Student: Which surface of the target does this nanobody cover?

Tutor: A loop, the adjoining end of a strand and nearby helices on methylated-DNA--protein-cysteine methyltransferase, a DNA repair enzyme, from Nitrospina. All structures and binding changes here are computed predictions, not measurements.

Student: The target sequence is: MASVGYLVRKGHSTMQPIRKHQRIETDSLFYASMDSPIGILGIASTHKGVCNIRTAQKSERQFVGYLEDVYIARPVADSRRLKPVLDQLEGYFKGEVTEFDCDLDISCGTPFQRKVWRQLMTIPFGETRSYGWLAEKLDNPNASRAVGNANGKNPVPVIIPCHRVIHADGGMGGYTGGLHIKEFLLDLETHTHAAV

The starting nanobody, our first parent sequence, is: QVQLVETGGGLVQPGGSLRLSCTASGFTFSNDFMTWYRQAPGKQRELVAVINSSGNRKNYTDSVRGRFTISRDNTKNMVYLQMNSLKPEDTAVYYCNVWPSKSWGQGTQVTVSS

The predicted pose of the binder on its target:
Amino acid sequence: MASVGYLVRKGHSTMQPIRKHQRIETDSLFYASMDSPIGILGIASTHKGVCNIRTAQKSERQFVGYLEDVYIARPVADSRRLKPVLDQLEGYFKGEVTEFDCDLDISCGTPFQRKVWRQLMTIPFGETRSYGWLAEKLDNPNASRAVGNANGKNPVPVIIPCHRVIHADGGMGGYTGGLHIKEFLLDLETHTHAAV
Amino acid sequence: QVQLVETGGGLVQPGGSLRLSCTASGFTFSNDFMTWYRQAPGKQRELVAVINSSGNRKNYTDSVRGRFTISRDNTKNMVYLQMNSLKPEDTAVYYCNVWPSKSWGQGTQVTVSS
């Protein structure tokens, strides 16, 4: 279970455990947002590549506030720099883009987390895999819980397809931003795939 | 050019219902995501609901989930928003659109007050 600040999330308590860990250090942070069928997406990158996506944002301002809480570098609006990835995201929701061609900066992750996230990227568009499968691919078949935790901490959802991992019995598991988003993404990918 | 005409707004008491309609033309209606957005005074326009081209997949913002239903009739180029259990917080101008267009119509005013 409990940190502090006026941006206190625990909206229901005076004890404010907002940041229990150091903020992520990067040389730079650029951002943009876009409308999408799943709400406003916030997208951020460093010079090395896309480092963060947030789904279901109420506004660009909300996304910027999140970035300021998580990263030391000041976020700078730069939709031109991000245009190539924004275009691919638009194409993805149209069913036209099934693989993303962009650099990622996942240096924020632990070595284990990065292994999980890289393995997620091998799951093809329109397919799903179990948490057990993912644990086995990482040579740790008894680590399904740890794999699930790493999957849920994916900093770049949609592009890194954490939504494609479900329970072996077909149950959805969790999804940051809400299960309705995971269901939407899986349905989008299934309908596009099945039309062939 | 895309033309979007929203109708069906009005004044309603809390707990009441309204059905908004949107007539769309100037594009291939059946191949696009259709959306409803709303904008309250002094606030940013926000997504309310979305429906895919076939009508079998829908998404809603959290504050309206379970109360609003989006639907479409591709033969008539119509999109609808059934709004039930209306709250004062739903007061806004409502706009339909085709994603990802940023060209907005006049919208239709919904006012929920006792």

How do they meet?

Tutor: Numbering each chain sequentially, binder F33, V50, N59 and W99 surround target P37 in the loop. Binder W99 and P100 lie against target E90 and K94, while binder F33, R57 and N59 share target F184.

Student: Take S54D with N56S in CDR2. S54 has no lasting contact, and N56 hydrogen-bonds to target H191. Is this variant predicted to bind more tightly than the parent sequence?

Tutor: No, about as tightly. Neither new residue holds onto the target, so that hydrogen bond seems dispensable.

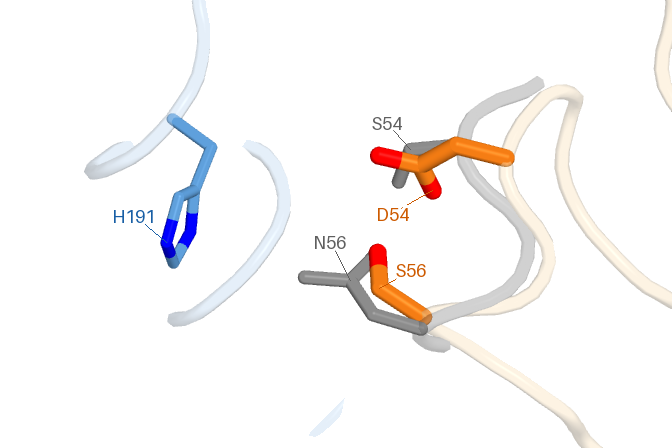
Binder S54D and N56S near target H191, with old side chains gray, new ones orange and target residues blue. Only one of the repeated predictions is pictured each time, with dashes for its possible hydrogen bonds; some don't hold up in repeat predictions, and the text doesn't count them.

Student: Binder V50 touches target P37, and binder P100 touches target E90 and K94. Is predicted binding impaired by V50Y with P100D?

Tutor: Yes, it is predicted to suffer, and the nanobody's placement becomes uncertain. Tyrosine might crowd the loop, or aspartate repel E90; this variant cannot separate them.

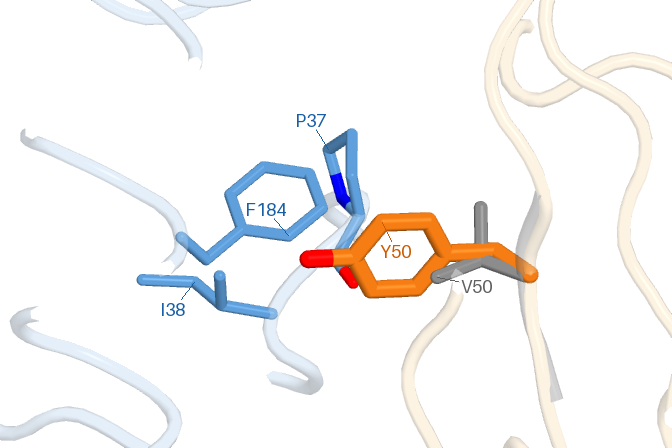
Binder V50Y, overlaid on the parent's pose, with target P37, I38 and F184.

Student: W99 in CDR3 hydrogen-bonds to the backbone of target D35 and rests against D35, S36, P37, E90, F93 and K94. Would a W99T variant be expected to lose grip?

Tutor: Yes, its modelled grip loosens, with no reliable arrangement emerging. Threonine is probably too small to span loop and helix.

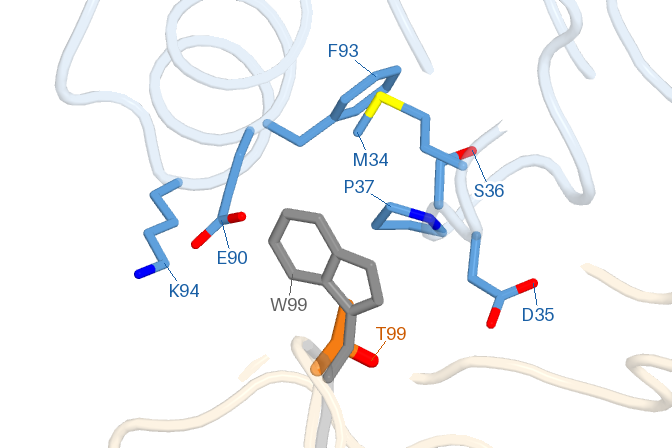
Binder W99T, overlaid on the parent's pose, with target D35, P37, F93 and K94.

Student: Is weaker binding expected from V50Y alone, replacing the valine against target P37?

Tutor: Yes, weaker binding is predicted. The complex is too uncertain to show contacts, but the space beside P37 may not fit an aromatic ring.

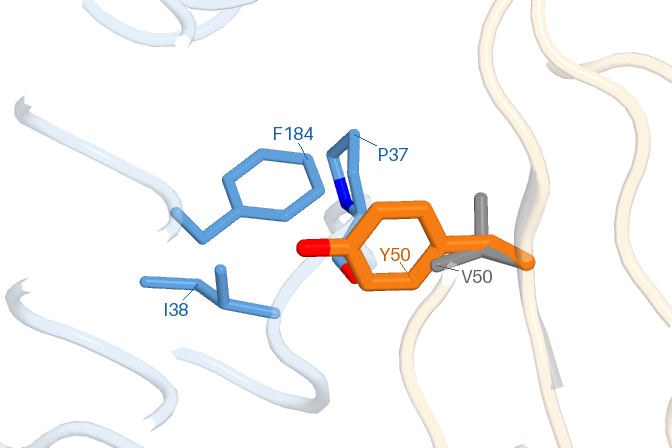
Binder V50Y alone, overlaid on the parent's pose, with target P37, I38 and F184.

Student: Binder V50 meets target P37, while binder N59 hydrogen-bonds to that proline's backbone and touches target F184. V50F with N59R: keep or toss?

Tutor: Toss; predicted binding worsens, and the nanobody finds no clear position. Both replacements add bulk near the loop, so either could be responsible.

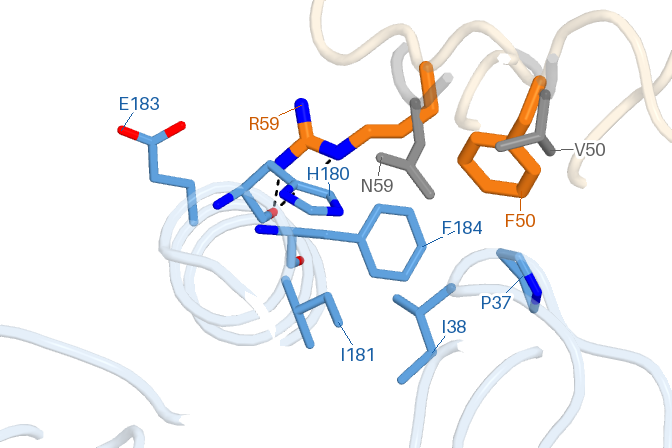
Binder V50F and N59R with target P37, I38, H180 and F184.

Student: Neither N31 in CDR1 nor S53 in CDR2 touches the target consistently. Is the variant with N31S and S53P predicted to bind more tightly?

Tutor: No, computed binding is about level. Both positions stay out of contact. Binder N56 loses its bond to target H191, again at no apparent cost.

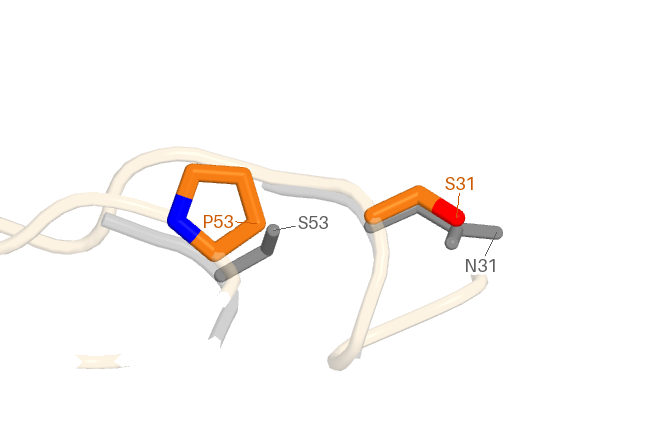
Binder replacements N31S and S53P.

Student: Is modelled binding impaired by V50W with W99H, replacing the valine on target P37 and the tryptophan spanning loop and helix?

Tutor: Yes, in the prediction, which gives no trustworthy geometry. Crowding at position 50 and lost coverage at 99 are both plausible.

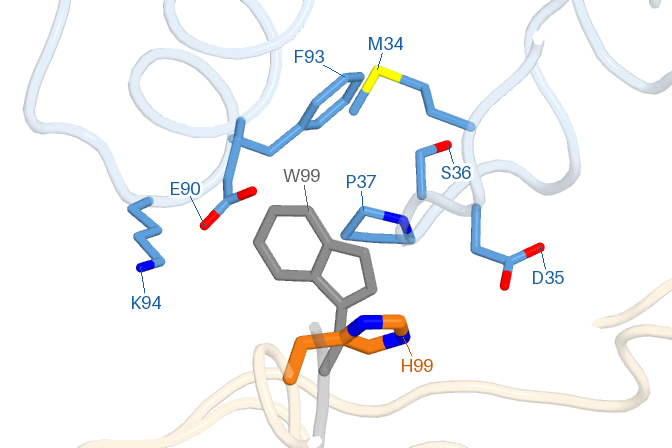
Binder W99H, overlaid on the parent's pose, with target D35, P37, F93 and K94.

Student: Binder D32 has no regular partner, whereas W99 reaches from target D35 to K94. Would D32N with W99F loosen the predicted grip?

Tutor: Yes, the expected grip loosens, and the docking is unresolved. Phenylalanine lacks tryptophan's breadth and hydrogen-bonding ring nitrogen, which may matter, though D32N could contribute.

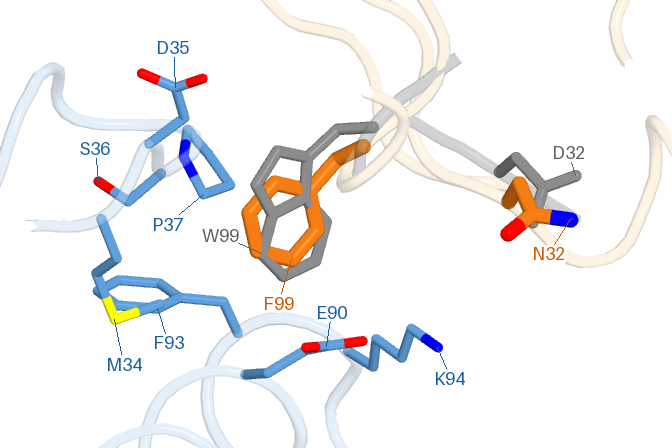
Binder D32N and W99F with target D35, P37, F93 and K94.

Student: Is weaker binding expected from S54D alone, at the serine with no lasting contact?

Tutor: No, comparable binding is predicted, so the parent sequence stays. Binder D54 gains a hydrogen bond to target H191, perhaps too exposed to water to add much.

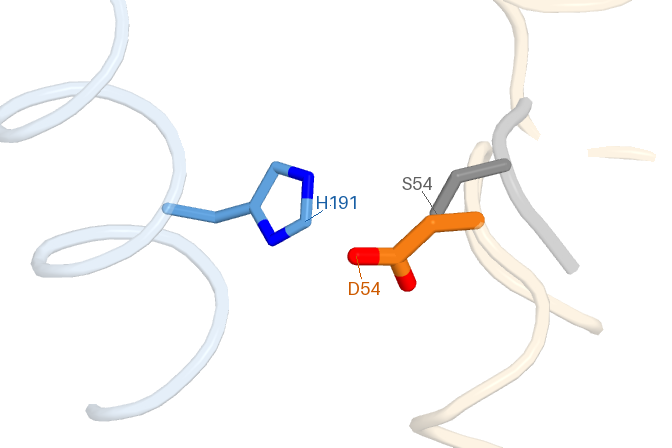
Binder S54D with target H191.

Student: Binder N59 bonds to the target's P37 backbone and leans on F184. N59L: keep or toss?

Tutor: Toss; modelled binding worsens, leaving the orientation in doubt. Leucine is similar in size but its side chain cannot hydrogen-bond, suggesting that this backbone bond matters.

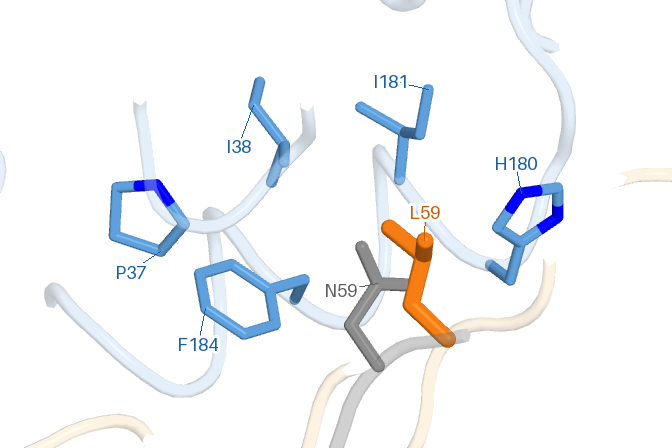
Binder N59L with target P37, I38, H180 and F184.

Student: Binder N56 bonds to target H191, and binder R57 lies against target F184 and D187, forming a salt bridge with the latter. Is the variant with N56S and R57L expected to bind more tightly?

Tutor: Yes, it is predicted to bind far more tightly, and it becomes the parent sequence. S56 only grazes H191. L57 gives up the salt bridge but still meets F184 and D187, and adds target L188. Covering this greasy helix face with leucine may be worth more than an exposed charge pair. Still, R57L never appears alone, so the gain belongs to both replacements together.

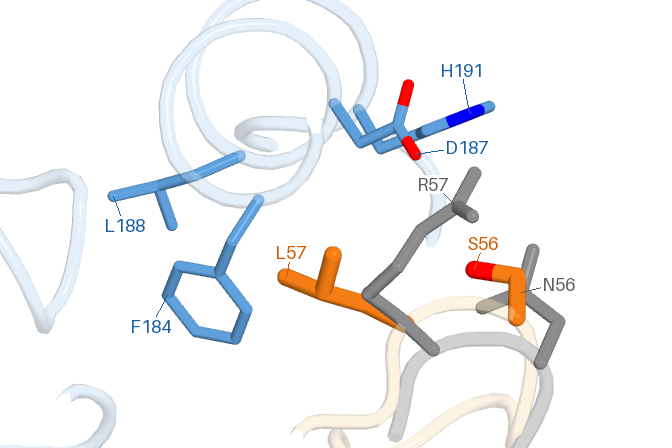
Binder N56S and R57L with target F184, D187, L188 and H191.

Student: In this parent sequence, binder S54 still lacks a stable contact. Is computed binding impaired by S54D?

Tutor: Not at all; predicted binding is enhanced, and S54D joins the parent sequence. D54 merely brushes target H191, which hardly explains the gain. The same replacement is neutral in the starting nanobody, so its value apparently depends on its neighbours.

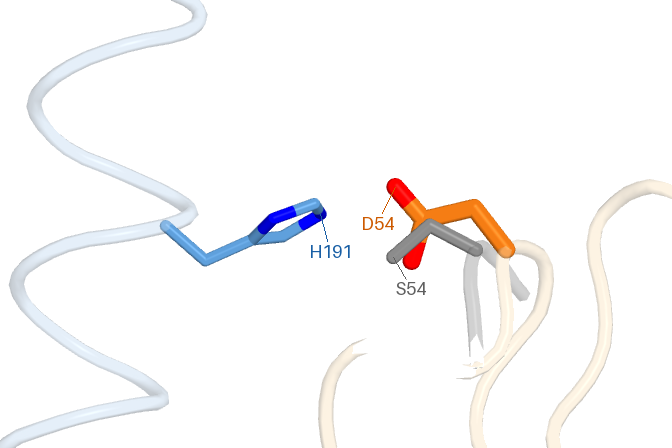
Binder S54D beside target H191.

Student: F33 in CDR1 touches target P37 and F184, and binder V50 also touches P37. Would a variant with F33I and V50L be expected to lose grip?

Tutor: Yes, its computed grip loosens greatly. I33 only skims target F93 and K94, L50 meets P37 and F184, and binder Y37 gains a hydrogen bond to target D35. These contacts may not make up for a ring bridging loop and helix, but neither replacement can be blamed alone.

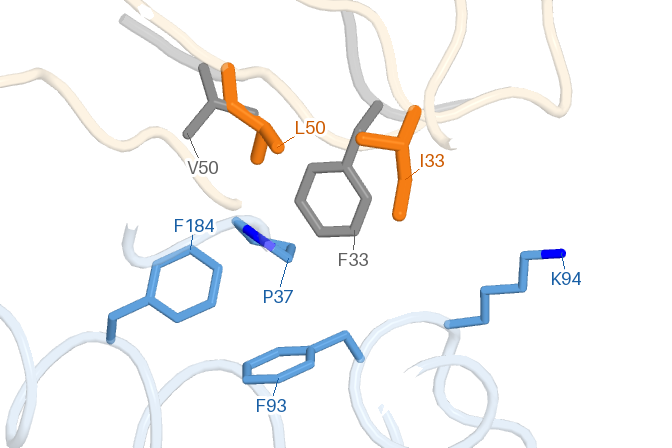
Binder F33I and V50L with target P37, F93, K94 and F184.

Student: Binder S53 has no persistent target contact. Is weaker binding expected from S53P?

Tutor: Yes, weaker binding is predicted. P53 stays off the target, yet binder F33 loses target F184, and binder P100 loses target K94. Proline restricts the backbone and may shift how this CDR2 sits. It is tolerated alongside N31S in the starting nanobody, so context seems to matter again.

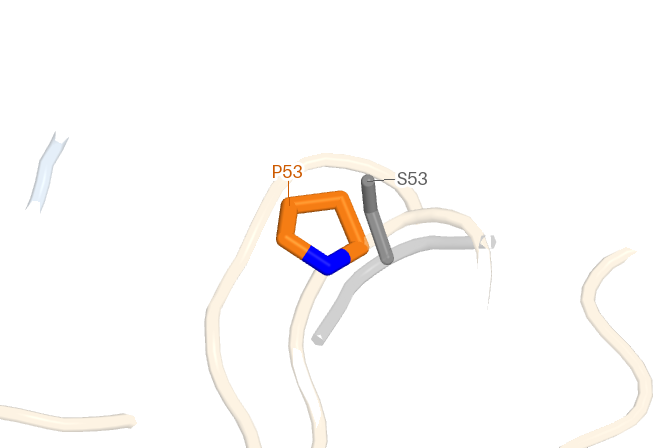
Binder replacement S53P.

Student: P100 in CDR3 rests on target E90 and K94. P100Y: keep or toss?

Tutor: Toss; predicted binding worsens sharply. Y100 retains only K94. Binder K102 gains a salt bridge to target D35, but binder N59 and W99 lose their bonds to the target's backbone, and framework R65 loses its hydrogen bond to target H180. Compact, rigid proline probably helps seat the whole interface.

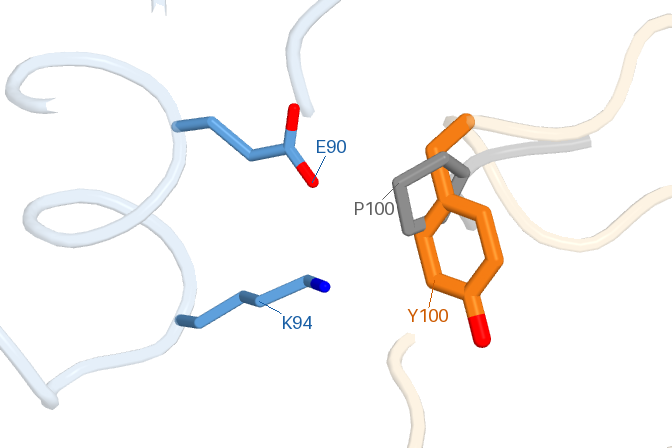
Binder P100Y with target E90 and K94.

Student: N59R alone replaces the asparagine that bonds to the target's P37 backbone and touches F184. Is this variant predicted to bind more tightly than the parent sequence?

Tutor: No, far less tightly by prediction, with no dependable fit. Long, charged arginine probably cannot reproduce the short amide's bonding geometry.

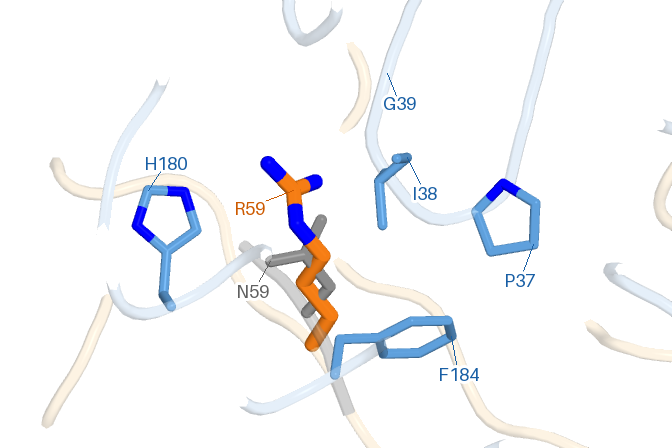
Binder N59R with target P37, I38, G39, H180 and F184.

Student: Which design comes out best overall?

Tutor: The one carrying S54D, N56S and R57L. It has a confidently modelled interface and is predicted to bind far better than the start.

Its sequence is: QVQLVETGGGLVQPGGSLRLSCTASGFTFSNDFMTWYRQAPGKQRELVAVINSDGSLKNYTDSVRGRFTISRDNTKNMVYLQMNSLKPEDTAVYYCNVWPSKSWGQGTQVTVSS

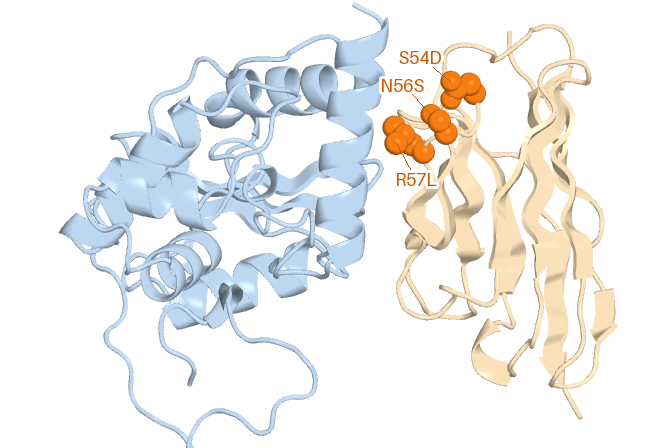
The final complex, with the target pale blue, the binder pale orange and the side chains from S54D, N56S and R57L as orange spheres.

Student: What does this target want from a binder?

Tutor: The predictions favor close nonpolar cover over target P37, F184 and L188, anchored by hydrogen bonds to the target's backbone. On the binder, that means aromatic F33, small V50 and the short amide of N59 around the loop. Broad W99 and compact P100 lie against target E90 and K94, and R65 reaches target H180. They also favor hydrophobic L57 paired with small S56 and, in that setting, aspartate at 54.

They disfavor aromatic bulk at binder position 50, smaller side chains at 99, leucine or arginine at 59, tyrosine at 100, F33I combined with V50L, and proline at 53 in the final CDR2. An extra hydrogen bond or salt bridge is no guarantee of better predicted binding, especially when the contacts around target P37 are disturbed.